# Substitutions in a nanobody against a bacterial nucleotidyltransferase domain

How does a binder grip a surface where acidic side chains, greasy patches and exposed backbone lie side by side? Covering hydrophobic groups is usually favorable, but each polar group buried along with them gives up water and needs a new partner. This site on a bacterial nucleotidyltransferase domain-containing protein poses that problem to a 125-residue nanobody.

Target sequence: MIDKKDILKIKEQIASQFPAQKIILFGSQATGKADNRSDVDLLVISPIKGKRRNLMVEMNRALDSLNYAFDIVILTLEEFEVDRVIPGTIARYASQEGRVIYECP

Starting nanobody: QVQLVESGGGLVQAGGSLRLSCAASGFTFSNYVMAWFRRAPGKEREFVAAIWYHGGFTYYADSVKGRFTISRDHAKNTVSLQMNSLRPEDTAVYYCAAAGGFFRRLAAEEEYSYWGQGTRVTVSA

The predicted pose of the binder on its target:
């Protein structure tokens, strides 16, 4: 299980370097089913001004100091609001089963 | 080089069970969401079930929820679909699919880059 100090580091590293609007922890880390080898699933709500894959790589690099494998999904706010009400989307699953660890005021 | 090979299809009576398996090769298995889709005769291919990269999250179509279970085995690079309480409307060719990279909607077949050839399941009344 990822602990509180590592959650704070995630939000600090992402919020300080990227225009992130919200970060949602989801998957096994959010449901309490994680073990030492579990990946950390993050949904990051952020503007995207270039290639989405490049932004994902940059965010992963920002988290290199933590000893976890991160799976980062990036959605714009519009994509998130559209998808969160549609069954079978990551946005809806993360909204229902995830834990918001950062939200920009 | 990427291969998804389904097996386990066959003929079964209504109320029976089958277990489908999909052997994956040619990519790093843990980096892919795995899914099952199916195509019934005369119909469009539809989503059945998906399982997240490391198995902590699963999602099912409403028509199979509670009857089907998707699972993955990282040691064997396989994804499986346990199908219980089968009905004639479950008759279809079942396809294994894999998605890596950017991913948004588990049930949307256009999100999946790699597909198996399919295995036929026939459920008799």
């Amino acid at each position: 299980m990822i602990d509180k100090k590592d959650i704070l580091k995630i939000k600090e590293q992402i919020a300080s370097q990227f225009p992130a609007q919200k970060i949602i922890l989801f998957g096994s880390q959010a449901t309490g089913k994680a073990d030492n080898r579990s990946d950390v699933d993050l949904l990051v709500i952020s503007p995207i001004k270039g290639k989405r894959r490049n932004l994902m790589v940059e965010m992963n690099r920002a988290l290199d100091s933590l000893n976890y494998a991160f799976d980062i999904v990036i959605l714009t706010l519009e994509e998130f609001e559209v998808d969160r009400v549609i069954p079978g989307t990551i946005a809806r699953y993360a909204s229902q089963e995830g834990r918001v660890i950062y939200e920009c005021p | 080089q990427v291969q998804l090979v389904e097996s386990g299809g066959g003929l079964v009576q209504a109320g029976g069970s089958l277990r489908l398996s999909c052997a994956a090769s040619g990519f790093t298995f843990s980096n892919y969401v795995m899914a099952w889709f199916r195509r019934a005769p005369g119909k469009e291919r539809e989503f059945v079930a998906a399982i997240w990269y490391h198995g902590g999250f699963t999602y099912y179509a409403d028509s199979v929820k509670g009857r089907f279970t998707i699972s993955r085995d990282h040691a064997k690079n396989t994804v499986s679909l346990q199908m219980n309480s089968l009905r004639p409307e479950d008759t279809a060719v079942y396809y294994c699919a894999a998605a890596g990279g950017f991913f948004r909607r588990l049930a949307a077949e256009e999100e999946y880059s790699y597909w198996g050839q399919g295995t036929r399941v026939t459920v008799s009344a």

Nothing here is measured: structures and outcomes alike are computed. Residues are numbered sequentially along each chain, not by an antibody scheme.

The nanobody meets the target through two binding loops, CDR2 and CDR3. Each candidate makes one substitution in the baseline, the best design so far.

## F to Q at position 102

Which way does predicted affinity move with F to Q at position 102?

Prediction: Upward, and Q102 enters the baseline.

In CDR3, phenylalanine rests against target R52 and L75. Glutamine lies against target R52 and M56 and hydrogen bonds to the backbone of I72 and I74. Its amide, both a donor and an acceptor, probably satisfies this strand as a phenyl ring cannot.

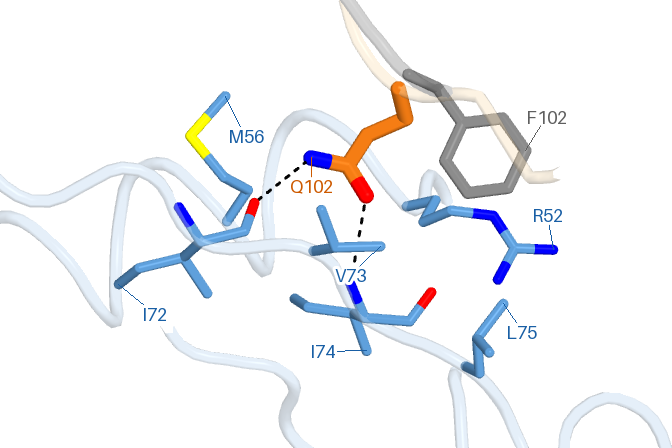
F to Q at position 102, with the old side chain gray, the new one orange and target residues, including R52, I72 and I74, blue. Only one of the repeated predictions is pictured each time, with dashes for its possible hydrogen bonds; the discussion ignores those that don't recur across predictions.

## W to H at position 52

Does W to H at position 52 retain, exceed or fall short of the baseline's modelled binding?

Prediction: It falls short, so binder W52 stays.

This CDR2 tryptophan covers target F26, V73 and I90 and hydrogen bonds to D41. The histidine candidate cannot be placed reliably, but its smaller ring plausibly struggles to do both jobs.

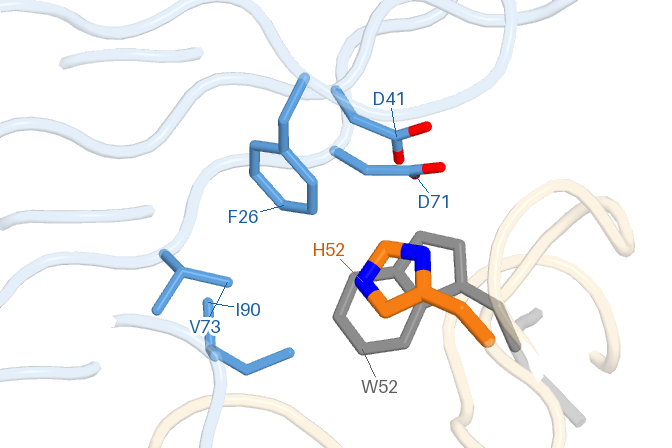
W to H at position 52, beside target F26, D41, V73 and I90.

## R to E at position 105

Does R to E at position 105 cost us any predicted binding?

Prediction: Yes, binding is lost, and the baseline keeps R105.

The CDR3 arginine forms a salt bridge with target D83 and touches T89. Glutamate yields no trustworthy structure, so repulsion from that aspartate is only a likely explanation.

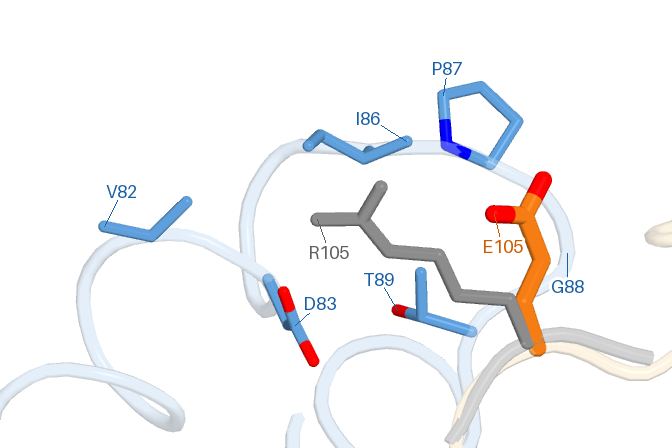
R to E at position 105, near target D83 and T89.

## Q to E at position 102

Is the candidate with Q to E at position 102 expected to bind more tightly or more loosely than the baseline?

Prediction: More loosely, so Q102 remains.

Glutamate has nearly glutamine's shape, but its charged form cannot donate a hydrogen bond to the target backbone. That may be the problem, though the modelled arrangement is too uncertain to tell.

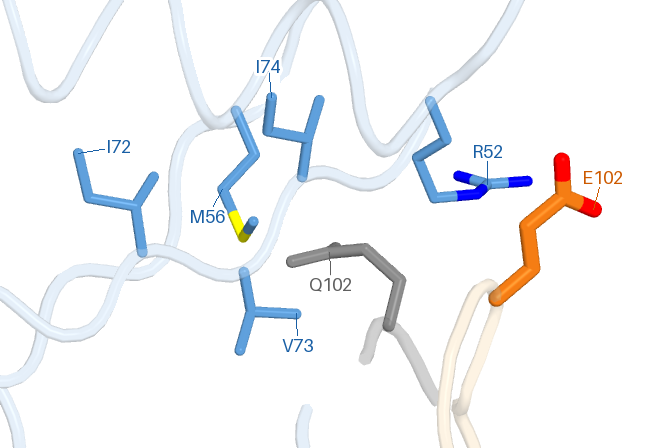
Q to E at position 102, with target R52, I72 and I74.

## F to I at position 103

Where does F to I at position 103 take the computed affinity?

Prediction: Upward, and I103 is carried forward.

The CDR3 phenylalanine leans on target I90, whereas isoleucine only grazes V73 and I90. These contacts do not explain the gain.

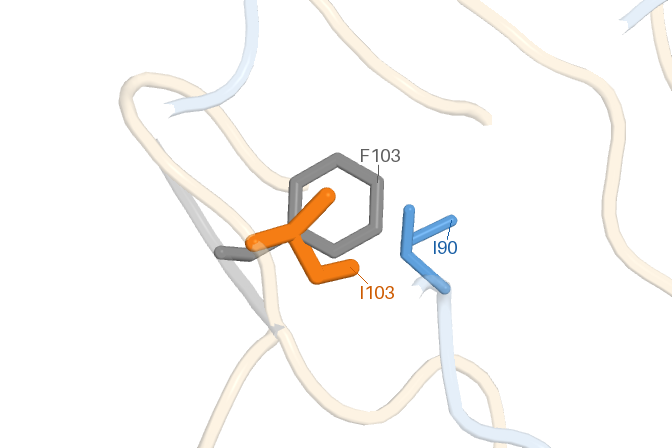
F to I at position 103, next to target I90.

## L to S at position 106

Does L to S at position 106 match, beat or trail the baseline in predicted binding?

Prediction: It trails by a wide margin, so L106 stays.

Both CDR3 residues make a backbone hydrogen bond with target G88. Serine adds a side-chain bond there but gives up leucine's contact with target I90, while binder W52 loses its hold on target F26 and D41. Hydrophobic bulk here seems to support the wider interface.

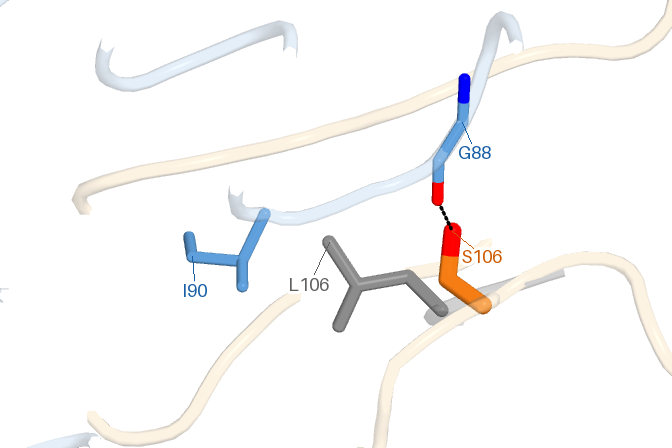
L to S at position 106, beside target G88 and I90.

## Y to R at position 53

Does Y to R at position 53 sacrifice any modelled binding?

Prediction: No, it gains a great deal, and R53 joins the baseline.

Tyrosine in this CDR2 position simply lies against target D71. Arginine keeps that contact and adds a salt bridge, the likely source of the gain. Elsewhere, binder Y59 picks up target P87, while binder W52 stops packing against target D41 and binder G56 loses a backbone bond to target S28.

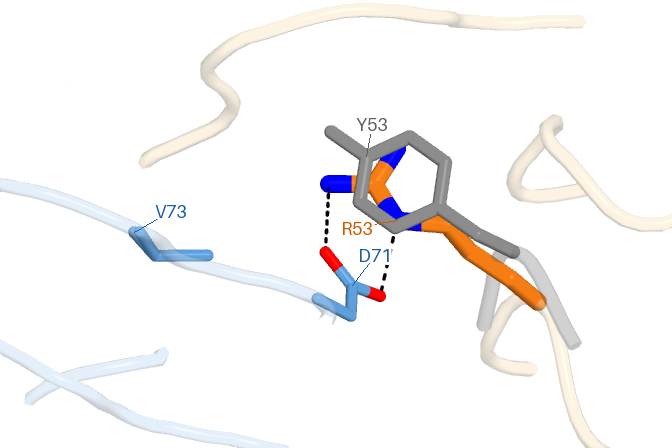
Y to R at position 53, with target D71 and V73.

## Q to N at position 102

Relative to the baseline, does Q to N at position 102 give a tighter or looser predicted binder?

Prediction: Looser, so Q102 is kept.

Asparagine touches target R52, V73 and I74 and still bonds to the I74 backbone, but misses I72. Binder H54 also loses its hydrogen bond to target D39. One carbon shorter, the amide apparently cannot span the strand.

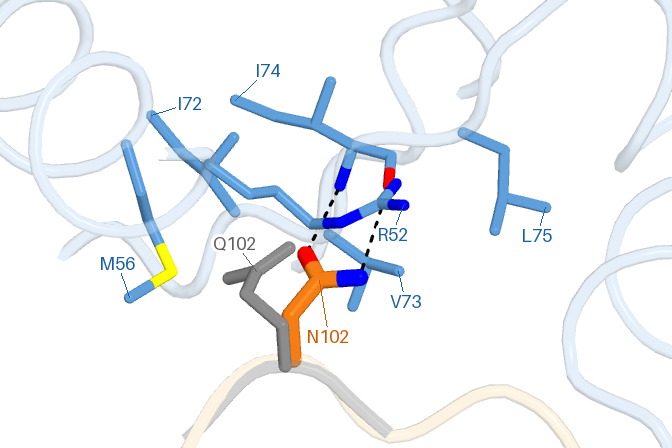
Q to N at position 102, alongside target R52, I72, V73 and I74.

## Y to K at position 59

In which direction does Y to K at position 59 shift expected affinity?

Prediction: Sharply downward, and Y59 stays.

The CDR2 tyrosine lies across target P87 and G88, while lysine reaches only G88. It may be costly to put a charge against this loop with no partner for it.

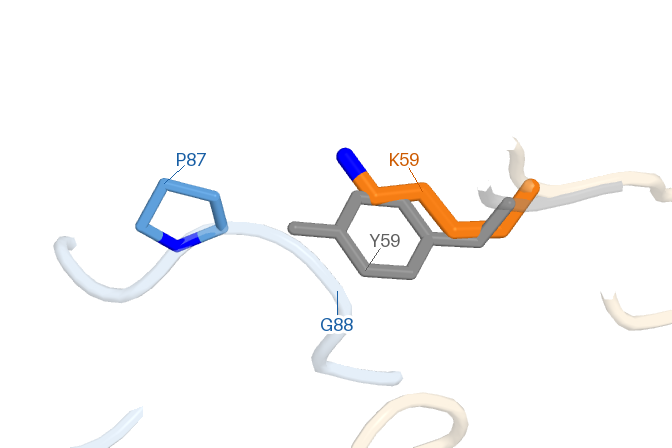
Y to K at position 59, near target P87 and G88.

## H to N at position 54

Does H to N at position 54 retain, exceed or fall short of the baseline's computed binding?

Prediction: It roughly retains it, and the baseline keeps H54.

This CDR2 histidine hydrogen bonds to target D39, D41 and D71. Asparagine touches D39 and bonds only to D41, which suggests that the full network is dispensable.

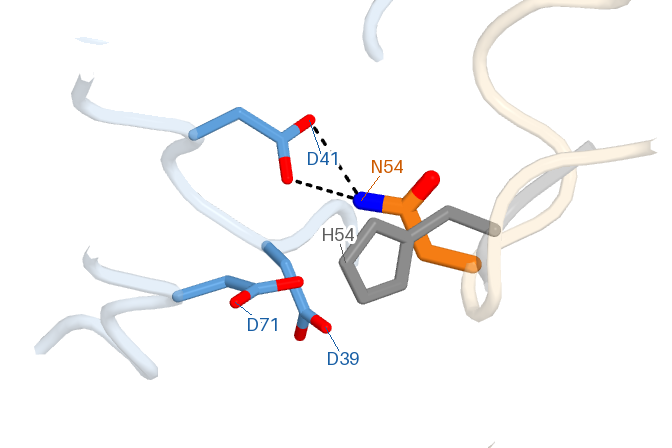
H to N at position 54, among target D39, D41 and D71.

## R to L at position 53

Is there a price in predicted binding for R to L at position 53?

Prediction: Yes, a large one, so binder R53 remains.

Leucine cannot form the salt bridge to target D71 and finds no lasting contact of its own. Binder H54 also loses its bond to D71, and binder Q102 lets go of target R52 and I72. Some new packing elsewhere evidently fails to compensate.

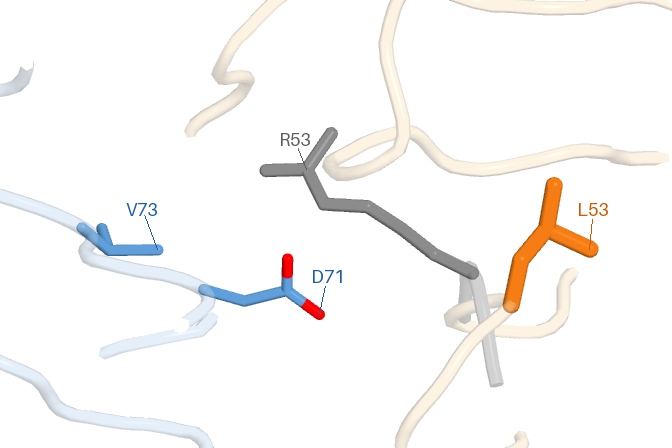
R to L at position 53, beside target D71 and V73.

## Q to I at position 102

Does Q to I at position 102 tighten or loosen modelled binding?

Prediction: It loosens it greatly, and Q102 stays.

Isoleucine sits against the target's R52 and R53, but the hydrogen bonds to target I72 and I74 disappear. As with phenylalanine, nonpolar contact seems a poor replacement for them.

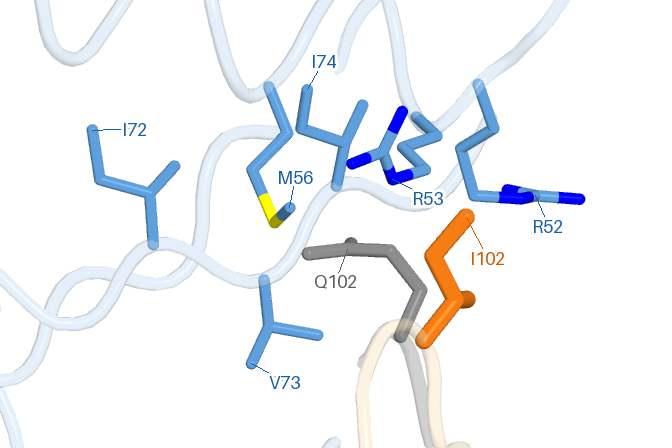
Q to I at position 102, with target R52, R53, I72 and I74.

## R to Y at position 105

Which way does predicted affinity go with R to Y at position 105?

Prediction: It stays about level, and R105 is kept.

Tyrosine gives up the salt bridge to target D83 and settles against G88 and T89. Packing may offset the lost charge pair, which suggests that glutamate suffers from its negative charge more than from the missing bridge.

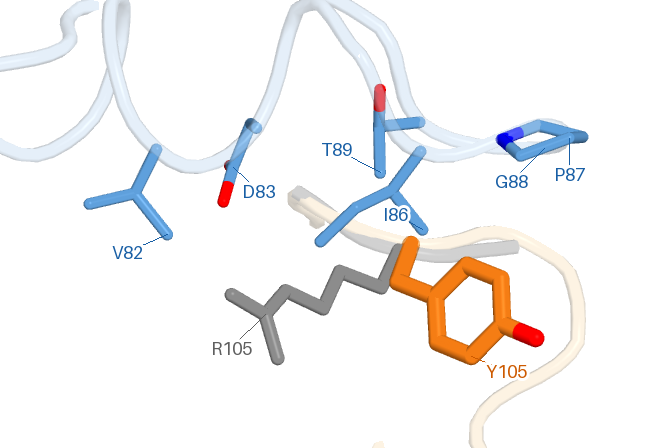
R to Y at position 105, near target D83, G88 and T89.

## R to N at position 53

Does R to N at position 53 equal, surpass or fall below the baseline's expected binding?

Prediction: It falls below, leaving the baseline unchanged.

Short and neutral, asparagine only brushes target D71. Together with tyrosine and leucine, it points to arginine's charge and reach as the useful features.

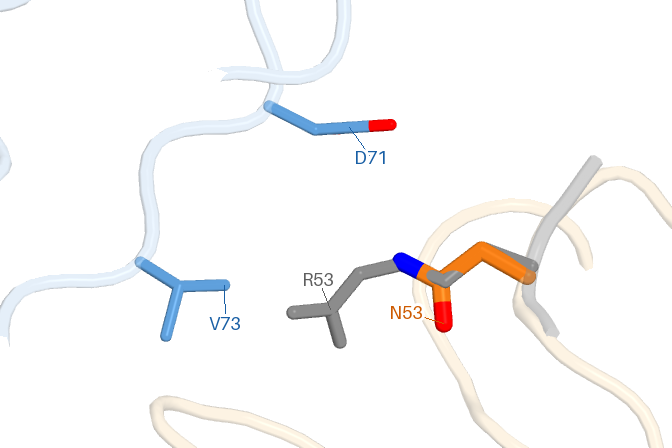
R to N at position 53, next to target D71 and V73.

## Y to E at position 59

Does Y to E at position 59 cost any computed binding?

Prediction: Yes, binding drops, so Y59 remains.

Like lysine, glutamate keeps target G88 and loses P87. Charge of either sign appears unwelcome beside this uncharged stretch of loop.

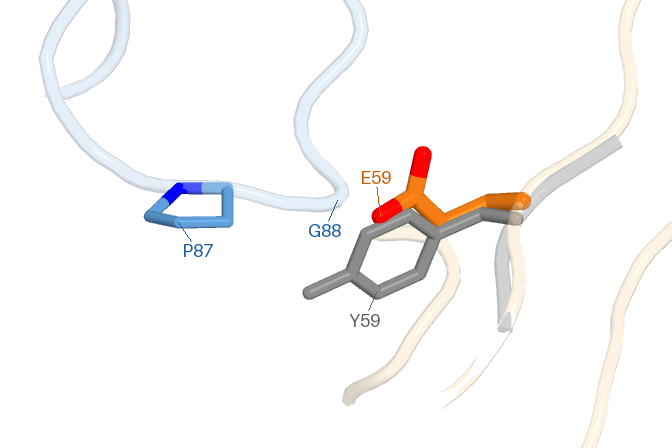
Y to E at position 59, with target P87 and G88.

## H to K at position 54

Is the predicted grip tighter or looser with H to K at position 54?

Prediction: Neither; it about matches the baseline, which keeps H54.

Lysine trades histidine's hydrogen bonds for a salt bridge with target D39. This acidic cluster seems to accept several kinds of hydrogen bond donor, charged or neutral.

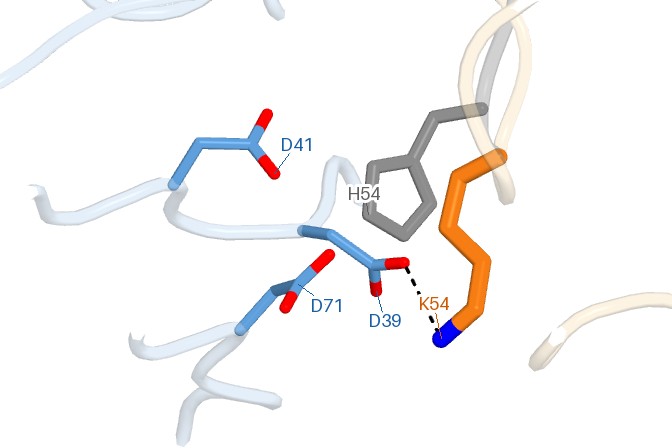
H to K at position 54, beside target D39, D41 and D71.

## Y to T at position 59

How does modelled affinity move with Y to T at position 59?

Prediction: Hardly at all, and Y59 stays.

Threonine touches only target G88, while binder R104 and R105 gain packing against target D83. Since threonine also loses target P87, charge probably explains the lysine and glutamate results better than the missing ring does.

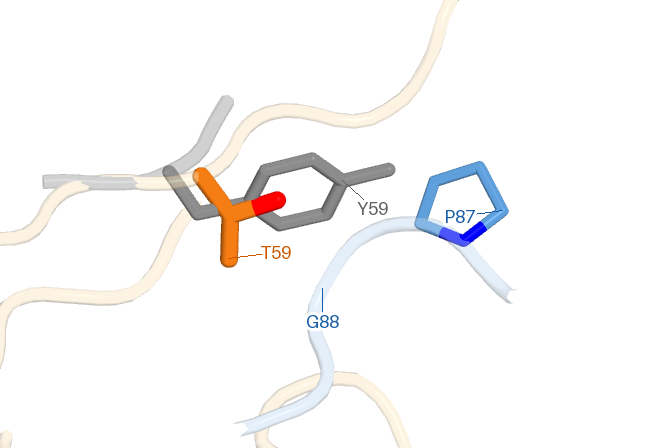
Y to T at position 59, alongside target P87 and G88.

## The best design

The top-ranked candidate combines F to Q at position 102, F to I at position 103 and Y to R at position 53. It is predicted to bind far better than the start, and its interface is modelled with confidence.

Final sequence: QVQLVESGGGLVQAGGSLRLSCAASGFTFSNYVMAWFRRAPGKEREFVAAIWRHGGFTYYADSVKGRFTISRDHAKNTVSLQMNSLRPEDTAVYYCAAAGGQIRRLAAEEEYSYWGQGTRVTVSA

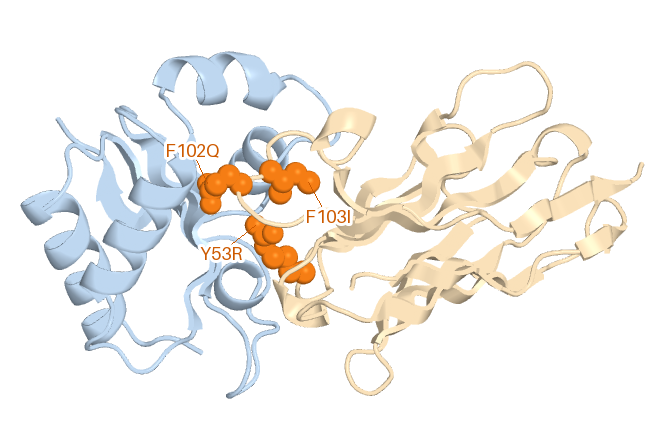
The whole final complex, with the target pale blue, the binder pale orange and the substituted side chains as orange spheres.

## What this target wants

In CDR2, the predictions favor tryptophan at binder position 52, where it joins a hydrophobic patch to target D41, and arginine at 53 to pair with target D71. Position 54 accepts histidine, asparagine or lysine, while 59 prefers uncharged tyrosine or threonine.

In CDR3, they favor glutamine at 102, long enough to bond with the backbone of target I72 and I74, and leucine at 106 against target I90. Isoleucine outranks phenylalanine at 103 for unclear reasons, and 105 takes arginine or tyrosine. Binder F57 covers target I90 and Y93, and binder R104 pairs with target E79 and D83, though neither position is varied here.

The predictions argue against histidine at 52, a neutral residue at 53, a charge at 59, a shorter or nonpolar side chain at 102, an acid at 102 or 105, and serine at 106.